Point mutations in a nanobody directed at a Hirschia phosphatase

The target was D,D-heptose 1,7-bisphosphate phosphatase from Hirschia.

Target sequence: MNKREYSSPKRPALFLDRDGVINVDKGYVDTPDGFEFIPGAIDTIAAFNKANWRVFVVTNQTGIAHGHYTEEDMFRVHAYMQSQLSKHNASIDRIYYCPYDIRGSVTRYCIESEDRKPASGMLLKAMEDFPTIEEASFLIGDKPTDITAAQGAGIKSYLFKADNLLEFVQTIKDENIQKVFDSAS

Starting nanobody (VHH), numbered sequentially along the chain: QVQLQESGGGLVQAGGSLRLSCAASGRTSSLLEMGWFRQAPGKEREFVTAILWGGDYTNYADSVKGRFTISRDNAKNTAYLQMNSLKPEDTAVYYCAGFGPDPLRPGSLYWYWGQGTQVTVSS

The predicted pose of the binder on its target:
Amino acid sequence: MNKREYSSPKRPALFLDRDGVINVDKGYVDTPDGFEFIPGAIDTIAAFNKANWRVFVVTNQTGIAHGHYTEEDMFRVHAYMQSQLSKHNASIDRIYYCPYDIRGSVTRYCIESEDRKPASGMLLKAMEDFPTIEEASFLIGDKPTDITAAQGAGIKSYLFKADNLLEFVQTIKDENIQKVFDSAS
Amino acid sequence: QVQLQESGGGLVQAGGSLRLSCAASGRTSSLLEMGWFRQAPGKEREFVTAILWGGDYTNYADSVKGRFTISRDNAKNTAYLQMNSLKPEDTAVYYCAGFGPDPLRPGSLYWYWGQGTQVTVSS
């Protein structure tokens, strides 16, 4: 339990963007009250949990660098998200966030970072922290920067352009994904 | 890093009560949320309840609403789970969990886990 899971058996991983994939993108979501799950998001996470996949969030949080909210505000939103997921027996193995933007207005966050998508740093960190079957793994994002980040990490990716995440994932023609949904209902 | 220590488990008759405690130590200023999960024999670990460390939000699994209450004592860095009207189906190992940033992996958030305490409800 105290290790970073790096000695555990390899598992496939689902990488999720947050805004526009897990929650409705309202610009700068900075409070629990502003956090609204996209239909099917909780069910998707739960299904992959049950199939023994790792589930990671990889999210740019550049509102911090631009002074729209603080890191502490973002922590509170993520704690709320995890609590709501847990209530529905769903969980994220780890949330990776990047608060940096060189073009920001808050000086300590105005730095270049390899974690900021379209760079791949957050995905690479997740695979370093958790042994991953990379060829089975995939990312779902709603922006081209998500797709580019996945490509740079050698991870398959899909652009989410629907209103229900579970229904979207179920349409993906991939043997490993289809097995997630083949269990008895 | 934050360490979690559960206490207060035991054997109780159906309809009875128990109070679990979870003391947090170490870098507790980074703790964002504390909660309880449980795992019954042959079942997957399930969520019971959580409280945001600021005290703004509490959540309960539907199966425990109205019977269980989570609370916290900031001075002791301790969360409490008051379990009332206990039923045999509440029998499980109860795990304390904390949520927050990982000092060994900056830019990440995750759950910390305690070792668990057994609660057994006899009919």

All structures and outcomes were computed rather than measured, each effect being drawn from a comparison of predicted interfaces.

Step 1. The mutation L52V shortened Leu52, in the binder's CDR2, which rested against the target's Ala79. Under L52V, predicted binding was essentially unaffected, and the starting sequence remained the working design. The valine only grazed the target's Ser83, and the binder's Glu33 lost its hydrogen bond to that serine. Neither the bond nor the leucine's packing appeared to contribute much.

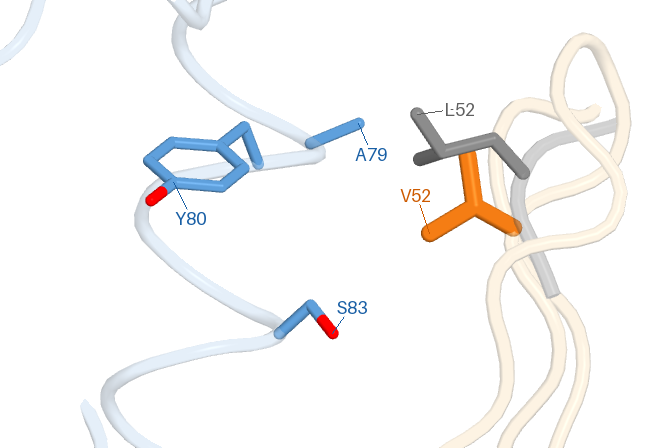
The L52V site with target residues Ala79, Tyr80 and Ser83, showing the old side chain in gray, the new one in orange and the target's residues in blue. In every panel, a dashed line is a polar contact in that particular model; the description keeps to bonds found in a majority of the models.

Step 2. Y57F removed the hydroxyl from Tyr57 of CDR2, which lay against the target's Pro32 and hydrogen-bonded to its Asp33. The computed change in binding was negligible, and tyrosine was retained. Phe57 lay against the target's Tyr80 instead, while the binder's Glu33 gained packing with the target's Ser83, so the new contacts may have offset those lost.

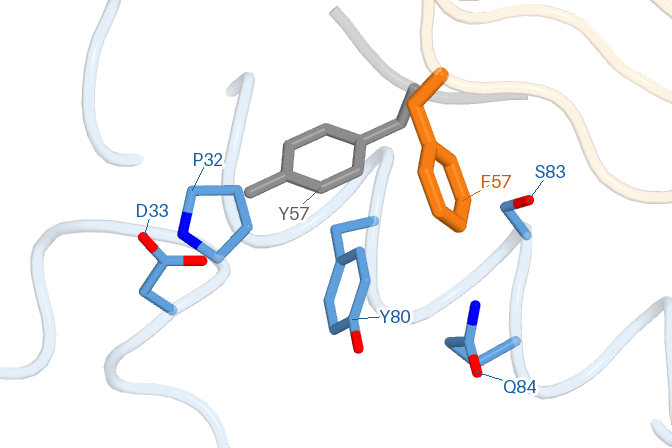
The Y57F site with target residues Pro32, Asp33, Tyr80, Ser83 and Gln84.

Step 3. Y110G deleted the side chain of Tyr110 in CDR3, which leaned on the target's Arg94. With this variant in place, the nanobody was predicted to bind much as before, and the mutation was not kept. Gly110 made only marginal contact with the target's Asp93 and Arg94. Elsewhere, the binder's Tyr57 and Asn59 gained hydrogen bonds while its Glu33 lost one, and packing shifted at several sites, which could have masked a local cost.

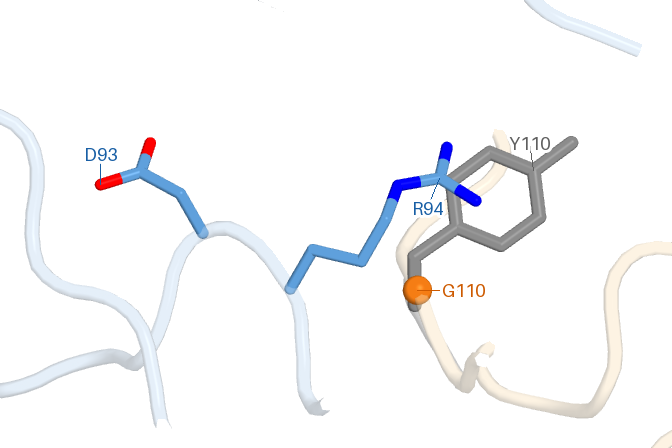
The Y110G site with target residues Asp93 and Arg94.

Step 4. L32T placed a small, polar threonine in CDR1, where Leu32 had contacted Phe75 on a target helix. Under L32T, predicted binding was far worse, and the mutation was discarded. The variant could not be placed reliably on the target, so its contacts were unknown. Threonine was plausibly too short and too polar to cover the phenyl ring.

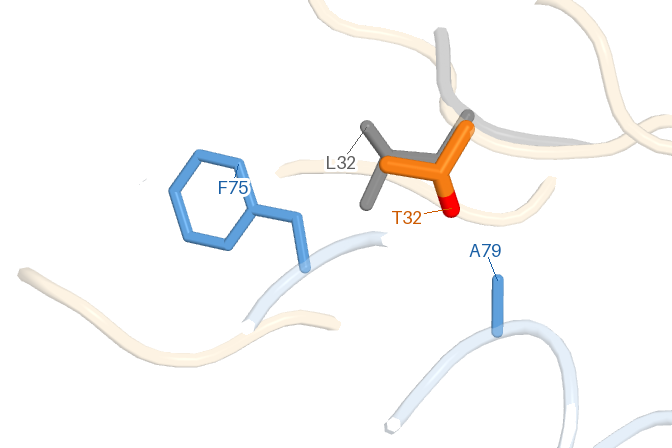
L32T laid onto the earlier design's pose, with target residues Phe75 and Ala79.

Step 5. L32Y replaced the same leucine, the partner of the target's Phe75, with tyrosine. The predicted effect was a clear increase in binding, and L32Y entered the working design. Tyr32 kept the contact with Phe75 and also reached the target's Glu72. The binder's Leu52 gained contact with the target's Tyr80, its Ser108 formed a hydrogen bond to the target's Arg94, and its Arg105 no longer held its charge close to that of the target's Lys125. Together with step 4, this suggested that a large side chain covering more of the helix suited position 32.

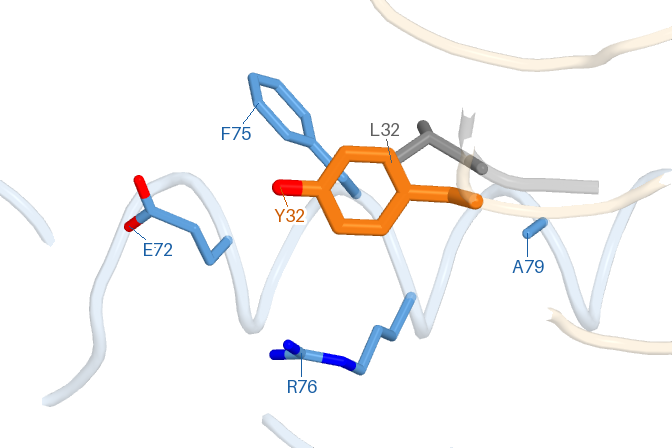
The L32Y site with target residues Glu72, Phe75, Arg76 and Ala79.

Step 6. W111N substituted asparagine for Trp111 of CDR3, which lay across the target's Gln82. Once this change was made, the nanobody was expected to bind far more loosely, so tryptophan stayed. No dependable arrangement of the complex emerged. The likeliest explanation was that a small amide could not replace the broad packing surface of an aromatic ring.

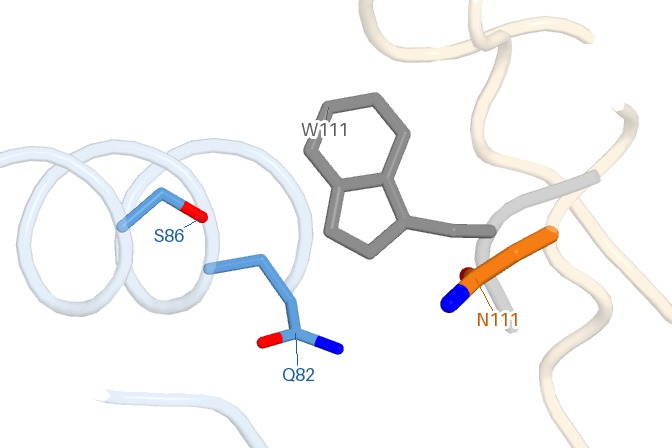
W111N laid onto the earlier design's pose, with target residues Gln82 and Ser86.

Step 7. G107T added a branched side chain to Gly107 of CDR3, whose backbone was hydrogen-bonded to that of Tyr97 in a target strand. Under G107T, modelled binding was much worse, and glycine was retained. The binder's position on the target was left uncertain. Glycine permits close approach and unusual backbone angles, and the pairing with the strand may have required either.

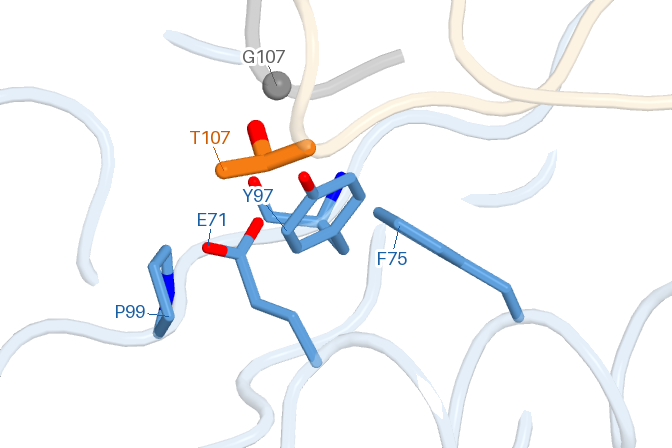
G107T laid onto the earlier design's pose, with target residues Glu71, Phe75, Tyr97 and Pro99.

Step 8. E33A trimmed Glu33 of CDR1, which in the working design sat against the target's Ala79. The computed change in binding was an increase, and E33A was carried forward with L32Y. Ala33 scarcely reached Ala79 and no interactions appeared elsewhere, so the contacts did not explain the gain. One possibility was that it removed the cost of partly burying a carboxylate beside a nonpolar residue.

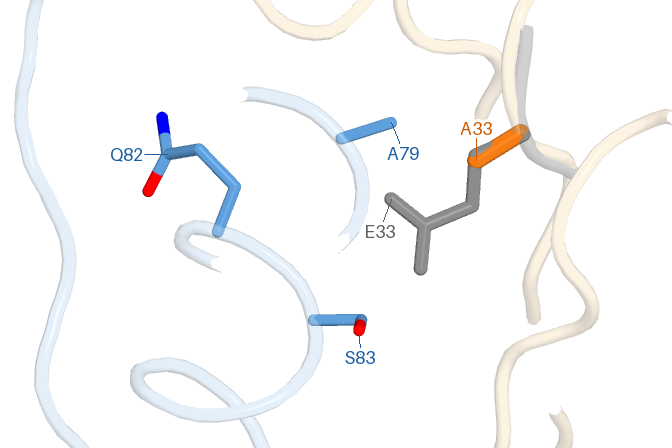
The E33A site with target residues Ala79, Gln82 and Ser83.

Step 9. L52I exchanged Leu52 of CDR2, by then touching the target's Ala79 and Tyr80, for its isomer. With isoleucine in place, the nanobody was predicted to bind about as before, and leucine was kept. Ile52 preserved both contacts, as might be expected from its similar size and hydrophobicity, although the binder's Asn59 lost a hydrogen bond to the backbone of the target's Ser83.

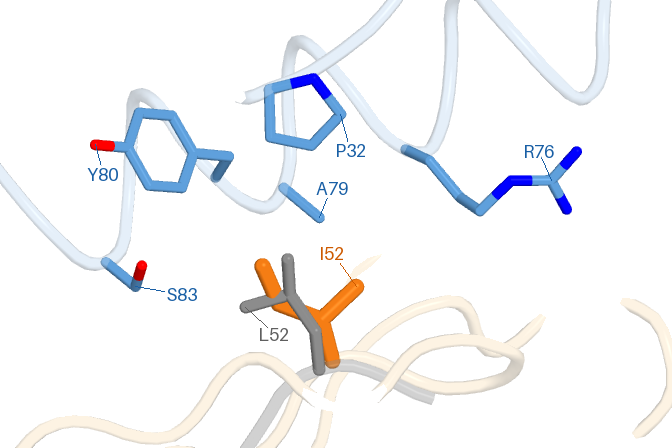
The L52I site with target residues Pro32, Arg76, Ala79, Tyr80 and Ser83.

Step 10. Y110G was applied to the design now carrying L32Y and E33A, in which Tyr110 of CDR3 still leaned on the target's Arg94. Under Y110G, predicted binding was this time worse, and tyrosine remained. Glycine hardly contacted Arg94, and easing a like-charge approach between the binder's Lys65 and the target's Lys87 did not make up the difference. The ring's packing probably had some value, exposed here because the compensating contacts of step 3 did not arise.

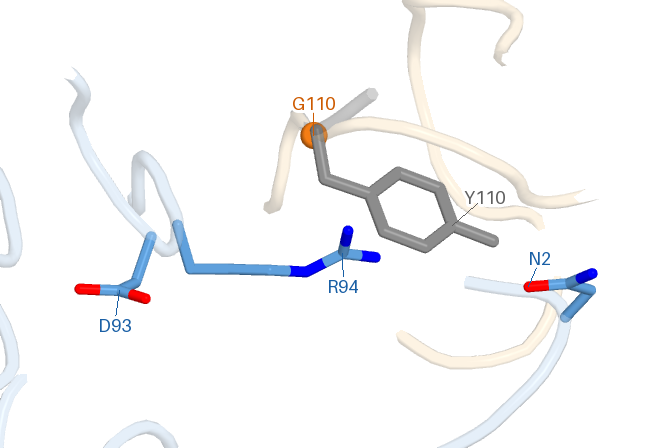
The Y110G site with target residues Asn2, Asp93 and Arg94.

Step 11. S108T added a methyl group to Ser108 of CDR3, which touched the target's Arg94 and Tyr96 and hydrogen-bonded to the arginine. No appreciable change in binding was predicted, and the working design kept serine. Thr108 touched both residues but lacked the hydrogen bond, suggesting that the bond was dispensable and that a little extra bulk could be accommodated.

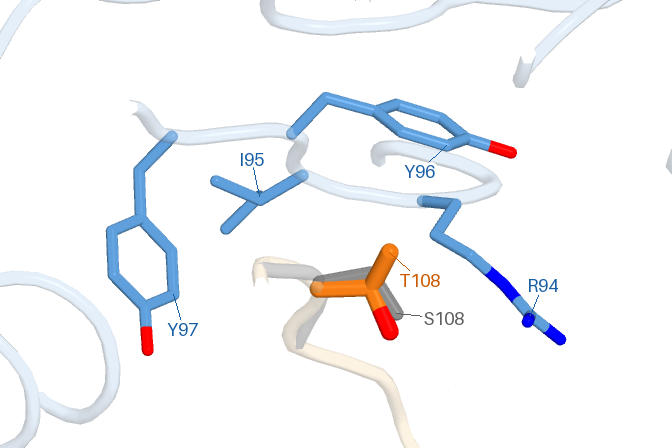
The S108T site with target residues Arg94, Ile95, Tyr96 and Tyr97.

Step 12. L52G removed the side chain with which Leu52 of CDR2 met the target's Ala79 and Tyr80. Once glycine was introduced, the nanobody was expected to bind much as it had, and the mutation was not taken forward. Gly52 had no consistent contact with the target. The binder's Tyr57 gained a hydrogen bond to the target backbone at Tyr80, while its Asn59 lost one at Ser83. As with valine and isoleucine, the result implied that little depended on this side chain.

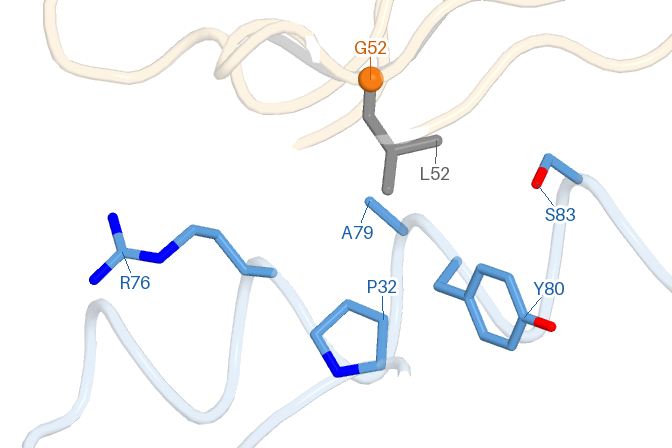
The L52G site with target residues Pro32, Arg76, Ala79, Tyr80 and Ser83.

Step 13. N59F put phenylalanine in place of Asn59 in CDR2, which hydrogen-bonded to both the side chain and the backbone of the target's Ser83 and touched its Lys87. The modelled effect was an increase in binding, and N59F joined the working design. Phe59 gave up those interactions and settled against the target's Tyr80, Ser83 and Gln84. A ring spread over this helical surface was probably worth more than hydrogen bonds for which water could compete.

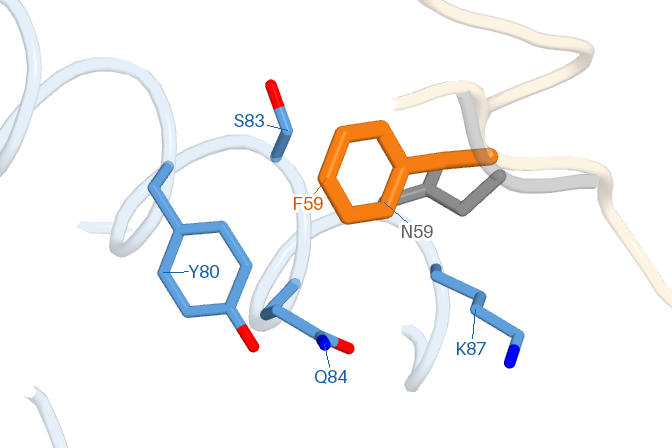
The N59F site with target residues Tyr80, Ser83, Gln84 and Lys87.

Step 14. Y57W enlarged Tyr57 of CDR2, which contacted the target's Pro32 and Tyr80 and hydrogen-bonded to its Asp33. Under Y57W, predicted binding was about the same, and tyrosine was left in place. Trp57 maintained both packing contacts without the hydrogen bond. In agreement with step 2, an aromatic ring seemed sufficient here, with or without a bond to the aspartate.

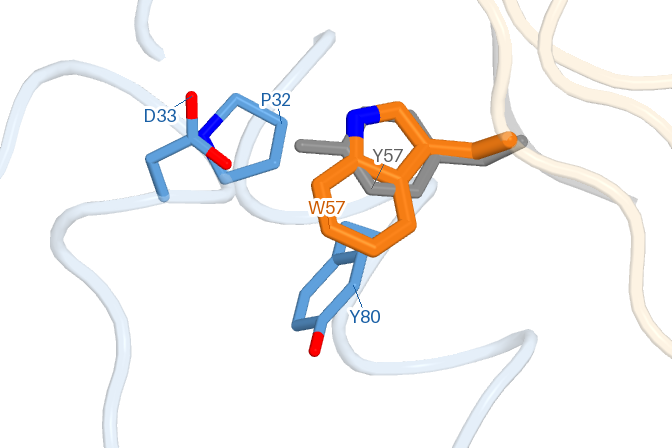
The Y57W site with target residues Pro32, Asp33 and Tyr80.

Step 15. W111F reduced the ring system of Trp111 in CDR3, which lay on the target's Gln82 and by this stage also hydrogen-bonded to its Ser86. The computed change in binding was negligible, and tryptophan was retained. Phe111 kept the Gln82 contact but could not form the hydrogen bond. Set beside the asparagine of step 6, this pointed to aromatic packing as the main contribution of the position.

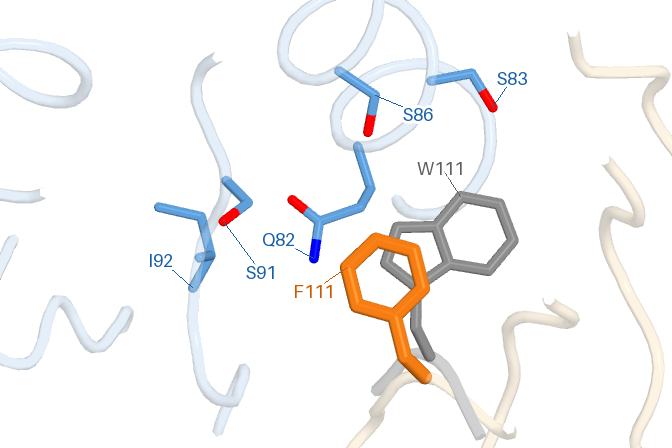
The W111F site with target residues Gln82, Ser83, Ser86, Ser91 and Ile92.

Step 16. S108Y introduced tyrosine at Ser108 of CDR3, which sat against the target's Arg94 and Tyr96. With this variant in place, the nanobody was predicted to bind far more loosely, and the mutation was rejected. Tyr108 touched the same two residues, but the binder's Phe99, Pro101 and Arg105 lost their packing against the target's Ile95, Phe75 and Lys125, respectively. Arg105 also came near the target's like-charged Arg94, and a new hydrogen bond from the binder's Tyr32 to the target's Glu72 did not compensate. Since threonine had been tolerated, the much larger ring had probably displaced the loop.

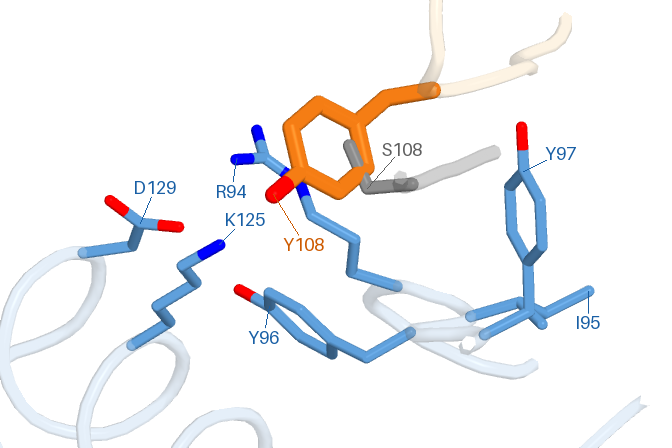
The S108Y site with target residues Arg94, Ile95, Tyr96, Tyr97, Lys125 and Asp129.

The best design overall combined L32Y, E33A and N59F. Its predicted binding was far better than that of the starting nanobody, and its interface was modelled with confidence.

Final sequence: QVQLQESGGGLVQAGGSLRLSCAASGRTSSLYAMGWFRQAPGKEREFVTAILWGGDYTFYADSVKGRFTISRDNAKNTAYLQMNSLKPEDTAVYYCAGFGPDPLRPGSLYWYWGQGTQVTVSS

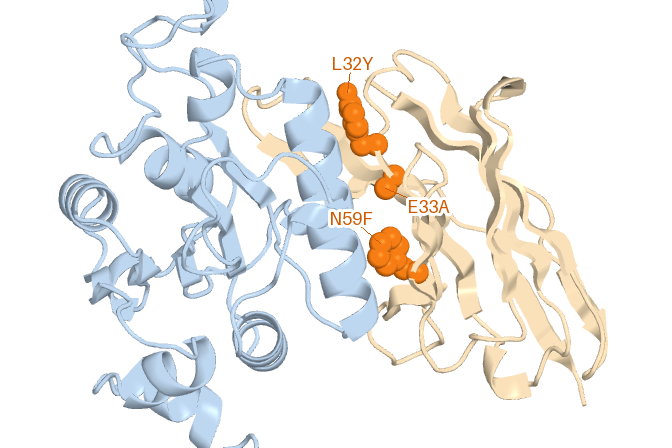
The whole final complex, with the target in pale blue, the binder in pale orange and the side chains that differ from the start as orange spheres.

Taken together, the predictions favored a binder that laid aromatic side chains along the target's helical surface from Glu72 to Lys87. These were tyrosine at binder position 32 against the target's Glu72, Phe75 and Arg76, phenylalanine at 59 against its Tyr80, Ser83 and Gln84, and tryptophan or phenylalanine at 111 against its Gln82. At binder position 33, a small, neutral alanine was preferred to glutamate. Position 57 accepted each aromatic residue tried, and position 52 tolerated even the loss of its side chain.

Along the target strand from Arg94 to Tyr97, the predictions favored a closely fitting CDR3, with glycine at 107, a small residue such as serine or threonine at 108 and, at least once L32Y and E33A were present, tyrosine over glycine at 110. The final model also showed packing by the binder's Phe47, Phe99, Pro101 and Leu109, with salt bridges from its Asp102 to the target's Arg94 and from its Arg105 to the target's Glu128 and Asp129. These binder residues were never mutated, so their importance remained untested. The changes most strongly disfavored, and hence those to avoid, were small polar residues at binder positions 32 and 111, a branched side chain at 107 and a bulky ring at 108.